Researcher: The target is a HicB-like antitoxin of toxin-antitoxin system domain-containing protein from Hyphomicrobiales.
Target sequence: MNYAIALIHEENGSFGISFPDFPGCISTASTIDEVIAKGGQALALHVEGMMEDGKTLPHLRGVRELRADPEMADWFEDATVAAIGVDLPKRVVRINISIDQGLLERIDRTAKALGQSRSAFLADAAKLHIADN
Starting antibody, heavy-chain and light-chain variable domains: VH: QVQLVQSGAEVKKPGASVKVSCKASGYTFTKYHITWVRQAPGQGLEWMGWIYPKRDKTNYAQRLQGRVTMTTDTSTSTAYMELRSLRSDDTAVYYCARGHPYLGIQINSGFGPWGQGTLVTVSS VL: DIQMTQSPSSLSASVGDRVTITCRASQSVYNVLNWYQQKPGKAPKLLISAADFLQSGVPSRFSGSGSGTDFTLTISSLQPDDFATYYCQQNYDGTSTFGQGTKLEIK

Modelled complex:
């Protein structure tokens, strides 16, 4: 279970939640209880979408790190700070590939040594190759 | 209560500049972005850019980069949009609107309230 | 630039009809999607923020749904006051893009 810092702002009787390390991960609701629940759902969907696109999760900054960021400092002025847990859902796109068995064994060993899943390892390798071209 | 009041209509020749003002009231002016949106006759809405008064930071639509300047005067709670090197296809109603609060934060409240609009006519 | 494409571009309907307007983004905007109503000679009015959050004072017959690239505005039972042009708008990446608009006319 990872935890992302969320900022909750109240405006005209409504509540907004946002996640500084996940731009675009937002929700709005009429009560603080609802916005926290919707925010957790939005974060789970946002992470799922990032994983389906093969993106690496961002570094999750703590409150101290976020307050030190000049781009974020104003954000804290009226915020309620929360730490929101997120499960990494396995609802990514399933694909079938054909791969040499020996190569697959090497992939799995290397991924394990790096603390990665097979899917995460393959996605990272593809990103590196794409960036080199 | 929250109110944005824009300057009056203008008629300009090609190659001139126009500066539209937007006076805000009823809220903390420096807390929110001011966004500018224009609408050519019979056409849709085109985002032009925003300014964040607290940090005097701007972000302009790529299509307008180099021709547009947005500024504020926090002592009068007034935002300005200047468009230079006017062309006939710059004829439009120009709106200001209150955008989202705080720099670097996406609180998705949308844009609102809006000013009443300023017609700028560029005629040859 | 993230392009926003609305469908249909115009629509004729009768009072009481259910109306659906769609908006597609060229890349994911997650849920950072707003809907506006505009009547002739007036500034746009925000109806829905964050894809599905109905603004105060907007009738409950309006609803929004979707995430990622595909979004829908629904009017469950059309009223005379609802004849207007509707815009979707993304606000995800520090820029903003509007759809081309959907004109809703009385049949």
């Amino acid at each position: 279970m990872n935890y992302a810092i969320a900022l909750i702002h109240e405006e005209n009787g409504s509540f907004g939640i946002s996640f500084p390390d996940f731009p675009g991960c937002i929700s709005t609701a009429s009560t603080i209880d609802e916005v926290i629940a919707k925010g957790g759902q939005a974060l789970a969907l946002h992470v799922e979408g990032m994983m389906e696109d093969g993106k690496t999760l961002p570094h999750l900054r703590g409150v101290r790190e976020l307050r030190a960021d000049p781009e974020m400092a104003d954000w804290f002025e009226d915020a309620t700070v929360a730490a929101i847990g997120v499960d990494l859902p396995k609802r990514v796109v399933r694909i079938n590939i054909s791969i040499d068995q020996g190569l697959l064994e090497r992939i799995d060993r290397t991924a394990k040594a790096l603390g990665q899943s097979r899917s995460a390892f393959l996605a990272d390798a593809a990103k590196l190759h794409i960036a080199d071209n | 209560q929250v109110q944005l009041v824009q300057s009056g209509a203008e008629v300009k020749k090609p190659g001139a500049s126009v500066k539209v003002s937007c006076k805000a009231s009823g809220y903390t002016f420096t807390k929110y972005h001011i966004t500018w949106v224009r609408q050519a006759p019979g056409q849709g809405l085109e985002w032009m850019g925003w300014i964040y008064p607290k940090r005097d930071k701007t972000n302009y639509a790529q299509r307008l980069q180099g021709r547009v300047t947005m500024t504020t005067d926090t002592s009068t709670s007034t935002a300005y949009m200047e468009l230079r090197s006017l062309r006939s296809d710059d004829t439009a109603v120009y709106y200001c609107a209150r955008g989202h609060p705080y720099l670097g934060i996406q609180i998705n409240s949308g844009f609102g309230p809006w000013g009443q609009g300023t017609l700028v006519t560029v005629s040859s | 630039d993230i392009q926003m494409t609305q469908s249909p571009s115009s629509l004729s309907a009768s009072v009481g009809d259910r109306v659906t307007i769609t908006c597609r983004a060229s890349q994911s905007v997650y849920n950072v999607l707003n809907w506006y109503q505009q009547k002739p000679g007036k500034a746009p009015k925000l109806l829905i923020s964050a894809a599905d959050f109905l603004q105060s004072g907007v009738p409950s017959r309006f609803s929004g749904s979707g995430s990622g690239t595909d979004f829908t505005l629904t009017i469950s039972s059309l009223q005379p006051d609802d004849f207007a042009t509707y815009y979707c708008q993304q606000n995800y990446d520090g820029t903003s893009t509007f759809g081309q608009g959907t004109k809703l006319e009385i049949k």
Every structure and binding effect discussed here comes from computation; none has been measured in a laboratory. Residues are numbered straight along each chain. What happens in the first round, with heavy-chain Leu103→Phe/Asn108→Gln and light-chain Asn31→Leu?

Modeller: The triple mutant is predicted to bind better, so all three mutations are carried forward. In CDR-L1, Asn31 hydrogen-bonds to the backbone of the target's Ile26 and packs against it; Leu31 gives that up and packs on the target's Ala42, a plausible match of nonpolar groups. In CDR-H3, Phe103 makes only slight contact with the target's Ser18 and Met72, and Gln108 has no steady contact. The pose also shifts, bringing heavy-chain His33 and Tyr52 onto the target's Trp75. The contacts don't show which mutation matters most.

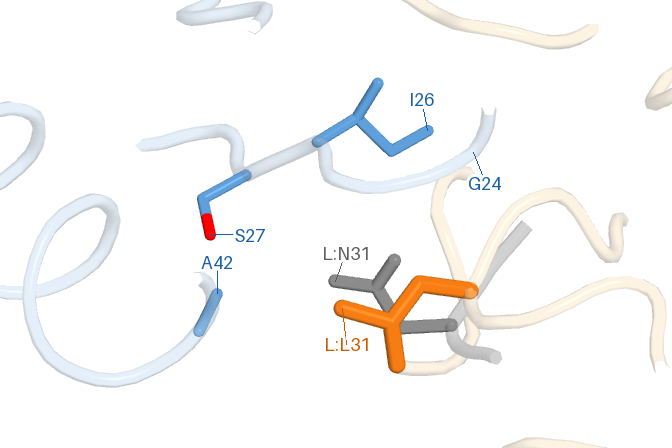
Light-chain Asn31→Leu near the target's Gly24, Ile26, Ser27 and Ala42, with the old side chain gray, the new one orange and the target's residues blue. In every panel, a dashed line is a polar contact in that particular model; the description keeps to bonds found in a majority of the models.

Researcher: Next come heavy-chain Tyr32→Asn/Arg55→Ala and light-chain Tyr30→Gln. How does that combination fare?

Modeller: It is a poorer predicted binder, and the best design so far stands. Tyr32, in CDR-H1, loses its hydrogen bond to the target's Glu11 when it becomes Asn. Arg55, in CDR-H2, loses a salt bridge with the target's Asp74, since alanine has no charge to offer. In CDR-L1, Gln30 still packs on the target's His46 but drops the tyrosine's hydrogen bond to the target's Lys55. Losing the charge pair probably hurts, though the three effects can't be separated.

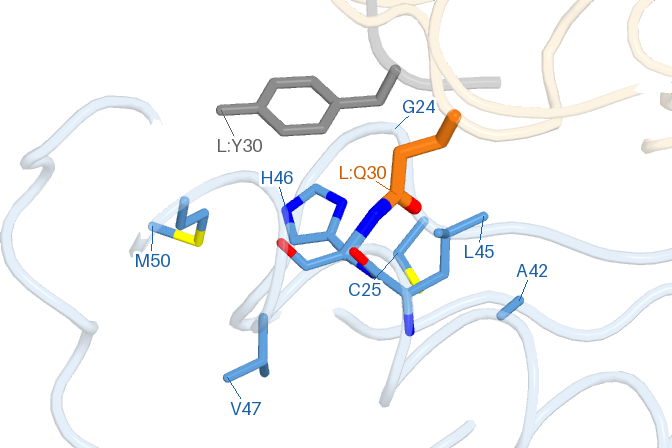
Light-chain Tyr30→Gln, shown with target residues including His46, Ala42 and Met50.

Researcher: What about heavy-chain Tyr52→Arg with light-chain Leu31→Phe/Asp52→Thr?

Modeller: This one is predicted to bind far worse than the best design so far, which is kept. Tyr52 in CDR-H2 hydrogen-bonds to the target's Asp74 and packs on it and on Trp75; Arg52 finds no steady contact. In CDR-L2, Asp52 forms a salt bridge with the target's Lys38, which uncharged threonine can't replace. Phe31 still packs on the target's Ala42, adds Leu45, and its backbone hydrogen-bonds with the backbone of Gly24. Those gains evidently don't make up for the rest of the set.

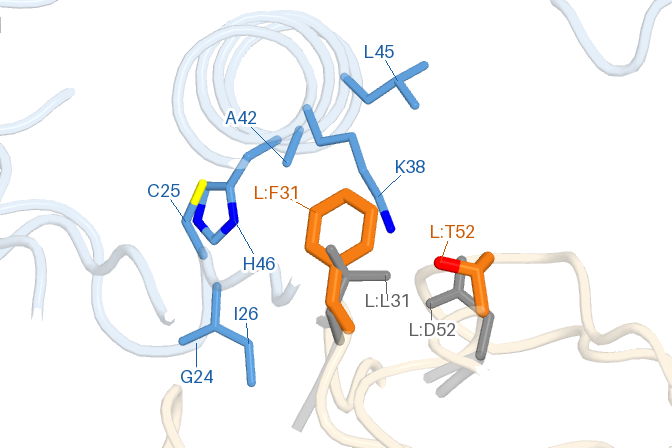
Light-chain Leu31→Phe and Asp52→Thr beside the target's Lys38, Ala42, Leu45 and other nearby residues.

Researcher: And heavy-chain Tyr32→Gly/Arg55→Thr with light-chain Asp52→Gln?

Modeller: Again far worse by prediction, so nothing is carried forward. All three replacements lose their predecessors' contacts: Tyr32's hydrogen bond to the target's Glu11, Arg55's salt bridge with Asp74, and light-chain Asp52's salt bridge with Lys38. Neither threonine nor glutamine carries a charge, which likely explains the two missing salt bridges. Heavy-chain His33 and Tyr52 also come away from the target's Trp75.

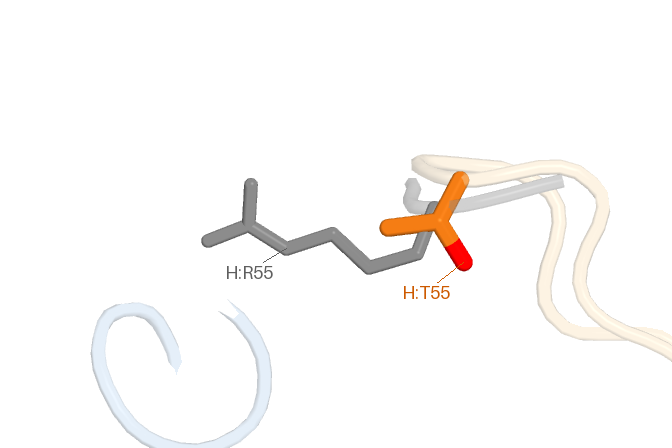
Heavy-chain Arg55→Thr, with the old binder laid onto the new pose and no target residue close enough to be drawn.

Researcher: The next round changes three CDR-H3 positions: heavy-chain Tyr102→Ile/Ile105→Pro/Ile107→Pro. What is the result?

Modeller: The new loop makes a far better predicted binder, and all three mutations join the best design so far. Tyr102 packs only on the target's Pro23, whereas Ile102 packs on Glu11, Ser14, Phe15, Gly16 and Thr28. Pro105 keeps the contact with Trp75 and adds Asp74. Pro107 loses Ile107's contacts around His9 and Phe15, while the unchanged Phe103 now reaches the target's Gly16 and Ile17. A smaller, nonpolar side chain at 102 may suit this strand surface, but the mutations arrive together and the pose shifts, so none earns sole credit.

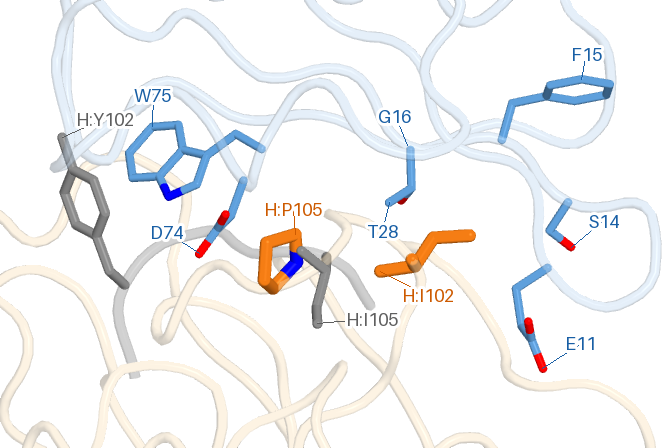
Heavy-chain Tyr102→Ile and Ile105→Pro near the target's Glu11, Phe15, Asp74 and Trp75, with the old binder laid onto the new pose.

Researcher: From there, what do heavy-chain Lys54→Arg/Phe103→Tyr do?

Modeller: They are predicted to bind far worse, and the best design so far remains in place. Arg54 in CDR-H2 keeps the salt bridges with the target's Asp74 and Glu77 but no longer packs on Asp74. The larger change is in CDR-H3: Phe103 packs on Gly16, Ile17, Ile26, Ser27 and Thr28, while Tyr103 sits on His9 and Trp75 and hydrogen-bonds to Glu11. Tyrosine's added polar group may favor that other location.

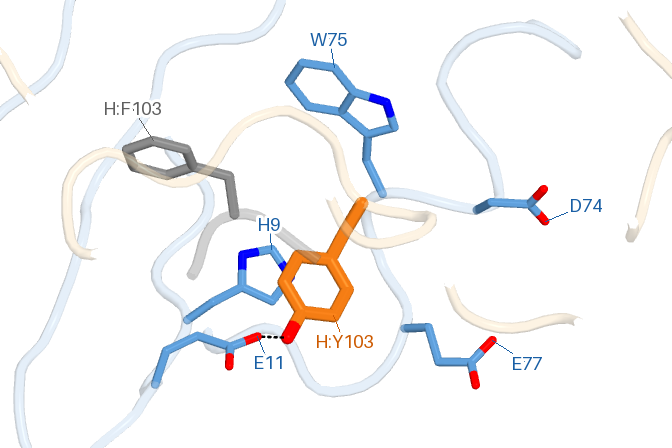
Heavy-chain Phe103→Tyr near the target's His9, Glu11, Asp74, Trp75 and Glu77, with the old binder laid onto the new pose.

Researcher: How about heavy-chain Tyr52→Ser/Arg55→Lys/Pro105→Ser?

Modeller: The outcome is a far poorer predicted binder, so these mutations are dropped. Ser52 loses both the hydrogen bond and the packing that Tyr52 gives on the target's Asp74. Lys55 retains the salt bridge with Asp74, as its positive charge would allow. Ser105 makes only glancing contact with the target's Ser18, Ile26 and Trp75, where Pro105 packs on Asp74 and Trp75. Smaller, more polar side chains at 52 and 105 probably bury less surface.

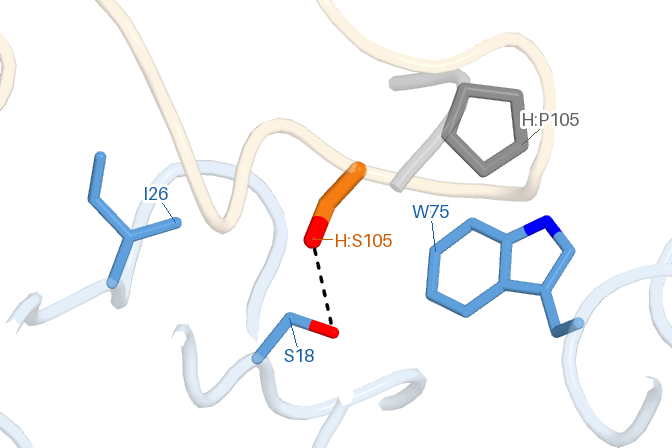
Heavy-chain Pro105→Ser near the target's Ser18, Ile26 and Trp75, with the old binder laid onto the new pose.

Researcher: Now heavy-chain Lys54→Arg/Gly104→Arg with light-chain Phe53→Met. Where does that land?

Modeller: Far below the best design so far in predicted binding, which therefore doesn't change. Arg54 holds the target's Glu77 but loses its salt bridge with Asp74. Arg104, in CDR-H3, gains only weak contacts around His9 and Trp75. In CDR-L2, Phe53 packs on Ser14, Thr28, Ala29 and Ser30 of the target; Met53 keeps Thr28 alone. Losing the aromatic ring may cost contact area here, but the round doesn't isolate that effect.

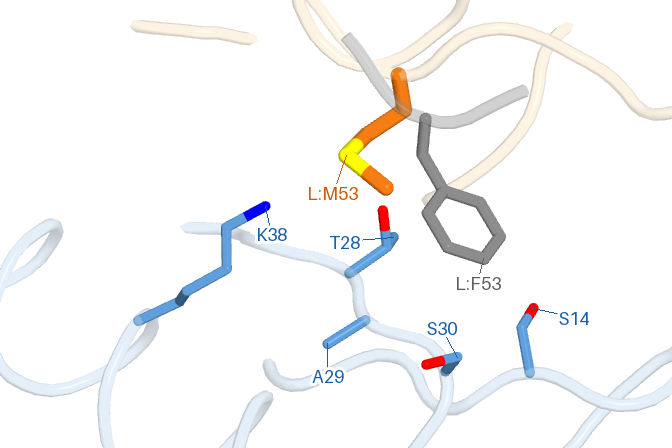
Light-chain Phe53→Met with the target's Ser14, Thr28, Ala29, Ser30 and Lys38.

Researcher: Then heavy-chain Tyr52→Arg/Ile102→Thr with light-chain Phe53→Asn?

Modeller: By prediction this binds far worse, and the best design so far is retained. Arg52 does form a salt bridge with the target's Asp74, replacing the tyrosine's hydrogen bond and packing. Thr102, however, gives up the whole patch from Glu11 to Thr28 and only grazes Asp74 and Trp75. Asn53 keeps just Thr28. Both lost patches are ones where a nonpolar side chain had been packing, so added polarity is a likely part of the problem.

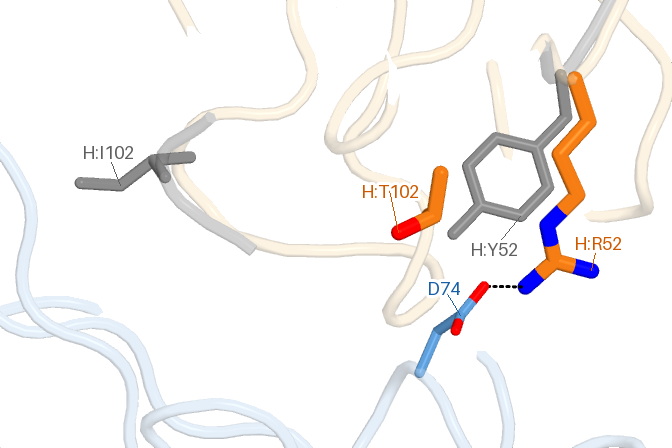
Heavy-chain Ile102→Thr and Tyr52→Arg beside the target's Asp74, with the old binder laid onto the new pose.

Researcher: What if heavy-chain Ile102→Glu/Gly104→Arg are joined by light-chain Phe53→Tyr?

Modeller: That too is a far poorer predicted binder, and it is set aside. Glu102 has no steady contact with the target; a negative charge is probably unwelcome near the target's Glu11. Arg104 merely grazes Trp75. Tyr53 does comparatively well, packing on Ser14, Thr28 and Ala29 and adding a hydrogen bond to Ser14, so its contacts offer no obvious reason for the decline.

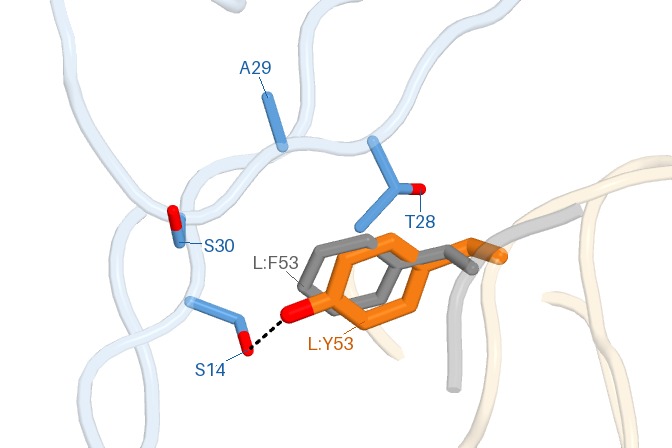
Light-chain Phe53→Tyr with the target's Ser14, Thr28, Ala29 and Ser30.

Researcher: Consider heavy-chain Lys54→Arg/Lys57→Arg/Phe103→Val.

Modeller: The prediction is far worse binding, leaving the best design so far as it was. Arg54 keeps both salt bridges, to the target's Asp74 and Glu77, but Arg57 loses the one Lys57 makes with Glu71, even though the charge is unchanged. Val103 leaves the strand patch around Gly16 and Ile17 and barely meets His9 and Trp75. Valine is nonpolar but much smaller than phenylalanine, which may be why it can't hold the same surface.

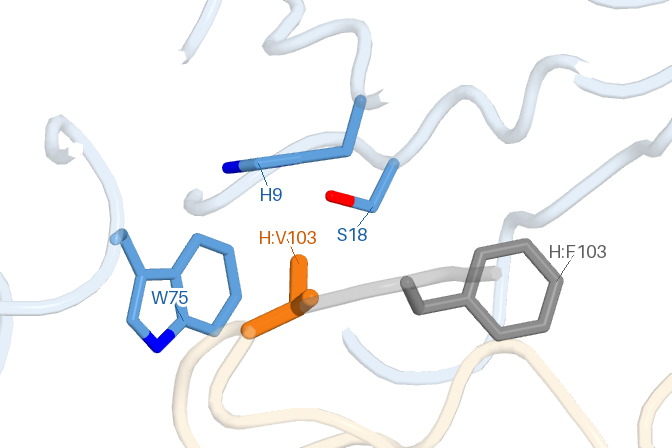
Heavy-chain Phe103→Val near the target's His9, Ser18 and Trp75, with the old binder laid onto the new pose.

Researcher: And heavy-chain Tyr52→Phe/Arg55→Thr/Arg98→Lys?

Modeller: Predicted binding drops by a large margin, so none of the three is kept. Phe52 still packs on the target's Asp74 but, lacking tyrosine's hydroxyl, loses the hydrogen bond. Thr55 has no charge with which to replace Arg55's salt bridge and only skims Asp74. Arg98, at the base of CDR-H3, makes slight contact with Glu11, and Lys98 makes none that lasts.

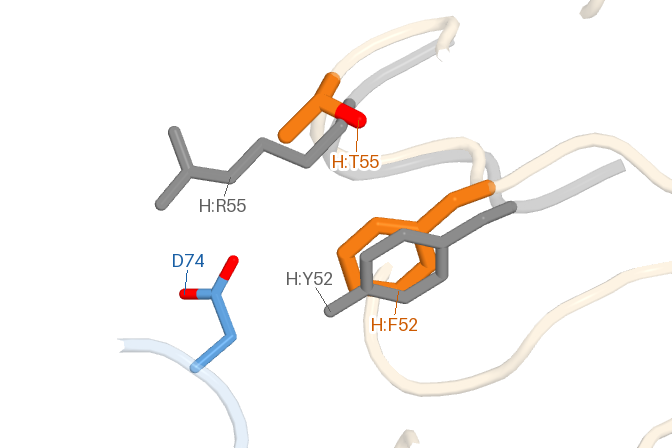
Heavy-chain Tyr52→Phe and Arg55→Thr beside the target's Asp74.

Researcher: What follows from heavy-chain Phe103→Trp with light-chain Ser49→Thr/Tyr92→His?

Modeller: A far poorer predicted binder, so the best design so far holds. Trp103 packs on the target's His9 and Trp75 rather than on the patch from Gly16 to Thr28; its greater bulk may not fit there. Thr49, a framework residue, touches Thr28 as lightly as Ser49 does. In CDR-L3, His92 has only weak contact with Pro23 and Gly24, where Tyr92 packs on Gly24.

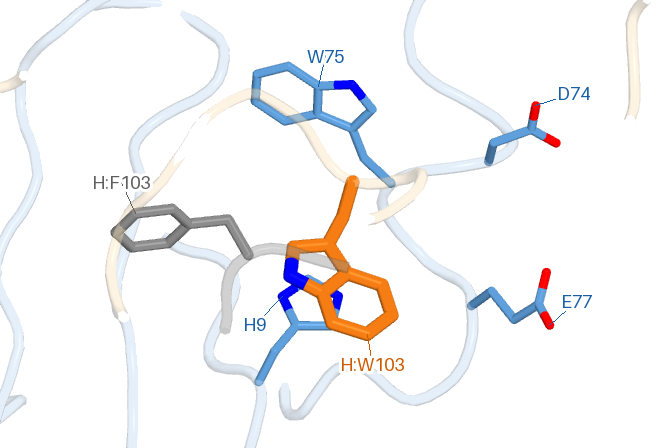
Heavy-chain Phe103→Trp near the target's His9, Asp74, Trp75 and Glu77, with the old binder laid onto the new pose.

Researcher: Next, heavy-chain Ile102→Gln with light-chain Tyr30→Asn?

Modeller: This pair is predicted to bind far worse and isn't carried forward. Gln102 keeps only Thr28 out of isoleucine's five target contacts, perhaps because its polar end suits that patch poorly. Asn30 trades packing on the target's His46 and Gly49 for a hydrogen bond to the backbone of Ala42, while light-chain Tyr92 moves onto His46.

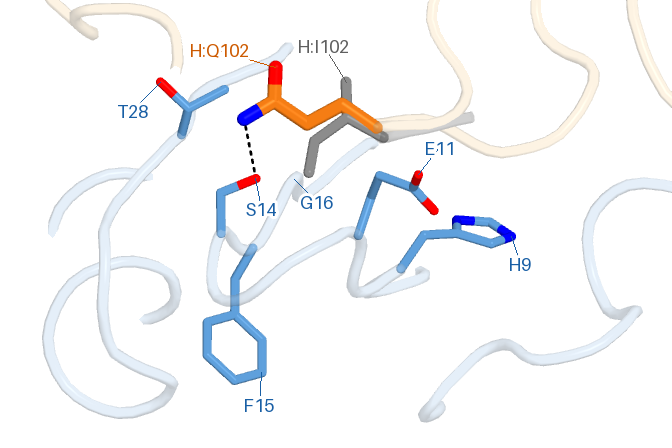
Heavy-chain Ile102→Gln with the target's His9, Glu11, Ser14, Phe15, Gly16 and Thr28.

Researcher: And heavy-chain Gly110→Pro with light-chain Asp93→Gly?

Modeller: The pair is predicted to bind better, and both mutations are carried forward. Neither position, in CDR-H3 or CDR-L3, has steady contact with the target before or after. Elsewhere, heavy-chain Gln108 gains a hydrogen bond to the backbone of the target's Gly24, while Ile102 loses its packing on Glu11. These contacts don't settle why the design improves.

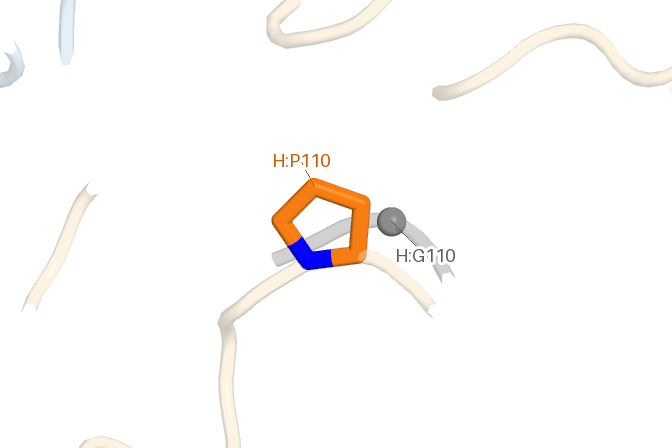
Heavy-chain Gly110→Pro, with no target residue close enough to be drawn.

Researcher: Which design is the overall best?

Modeller: The one from that round, predicted to bind far better than the starting antibody.
Final design, heavy-chain and light-chain variable domains: VH: QVQLVQSGAEVKKPGASVKVSCKASGYTFTKYHITWVRQAPGQGLEWMGWIYPKRDKTNYAQRLQGRVTMTTDTSTSTAYMELRSLRSDDTAVYYCARGHPIFGPQPQSPFGPWGQGTLVTVSS VL: DIQMTQSPSSLSASVGDRVTITCRASQSVYLVLNWYQQKPGKAPKLLISAADFLQSGVPSRFSGSGSGTDFTLTISSLQPDDFATYYCQQNYGGTSTFGQGTKLEIK

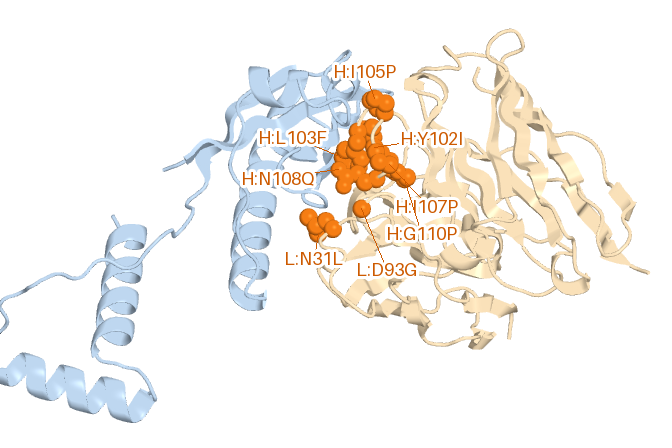
The whole final complex, with the target pale blue, the binder pale orange and the side chains that differ from the start shown as orange spheres.

Researcher: What does this target want from a binder?

Modeller: The predictions favor nonpolar side chains at the tip of CDR-H3. Ile102 covers the target's Ser14, Phe15 and Gly16, and Phe103 covers Gly16, Ile17, Ile26 and Thr28. Thr, Glu or Gln at 102, and Tyr, Val or Trp at 103, all appear in far poorer predicted binders, though always alongside other mutations. Pro105 adds packing on Asp74 and Trp75.

CDR-H1 and CDR-H2 should present positive charge to the target's acidic group: Lys31 to Asp78, Lys54 to Asp74 and Glu77, Arg55 to Asp74, and Lys57 to Glu71. Charge alone doesn't guarantee success, as the rounds with Lys54→Arg show. Tyr52 is best left as the tyrosine that both packs on and hydrogen-bonds to Asp74.

On the light chain, the predictions favor a negative charge at Asp52 for the target's Lys38, an aromatic Phe53 over Ser14, Thr28 and Ala29, and Leu31 against Ile26. What to avoid is neutral replacements at heavy-chain Arg55 or light-chain Asp52, and polar or charged ones at heavy-chain Ile102. Because every round combines mutations, these remain preferences to test one at a time, not settled rules.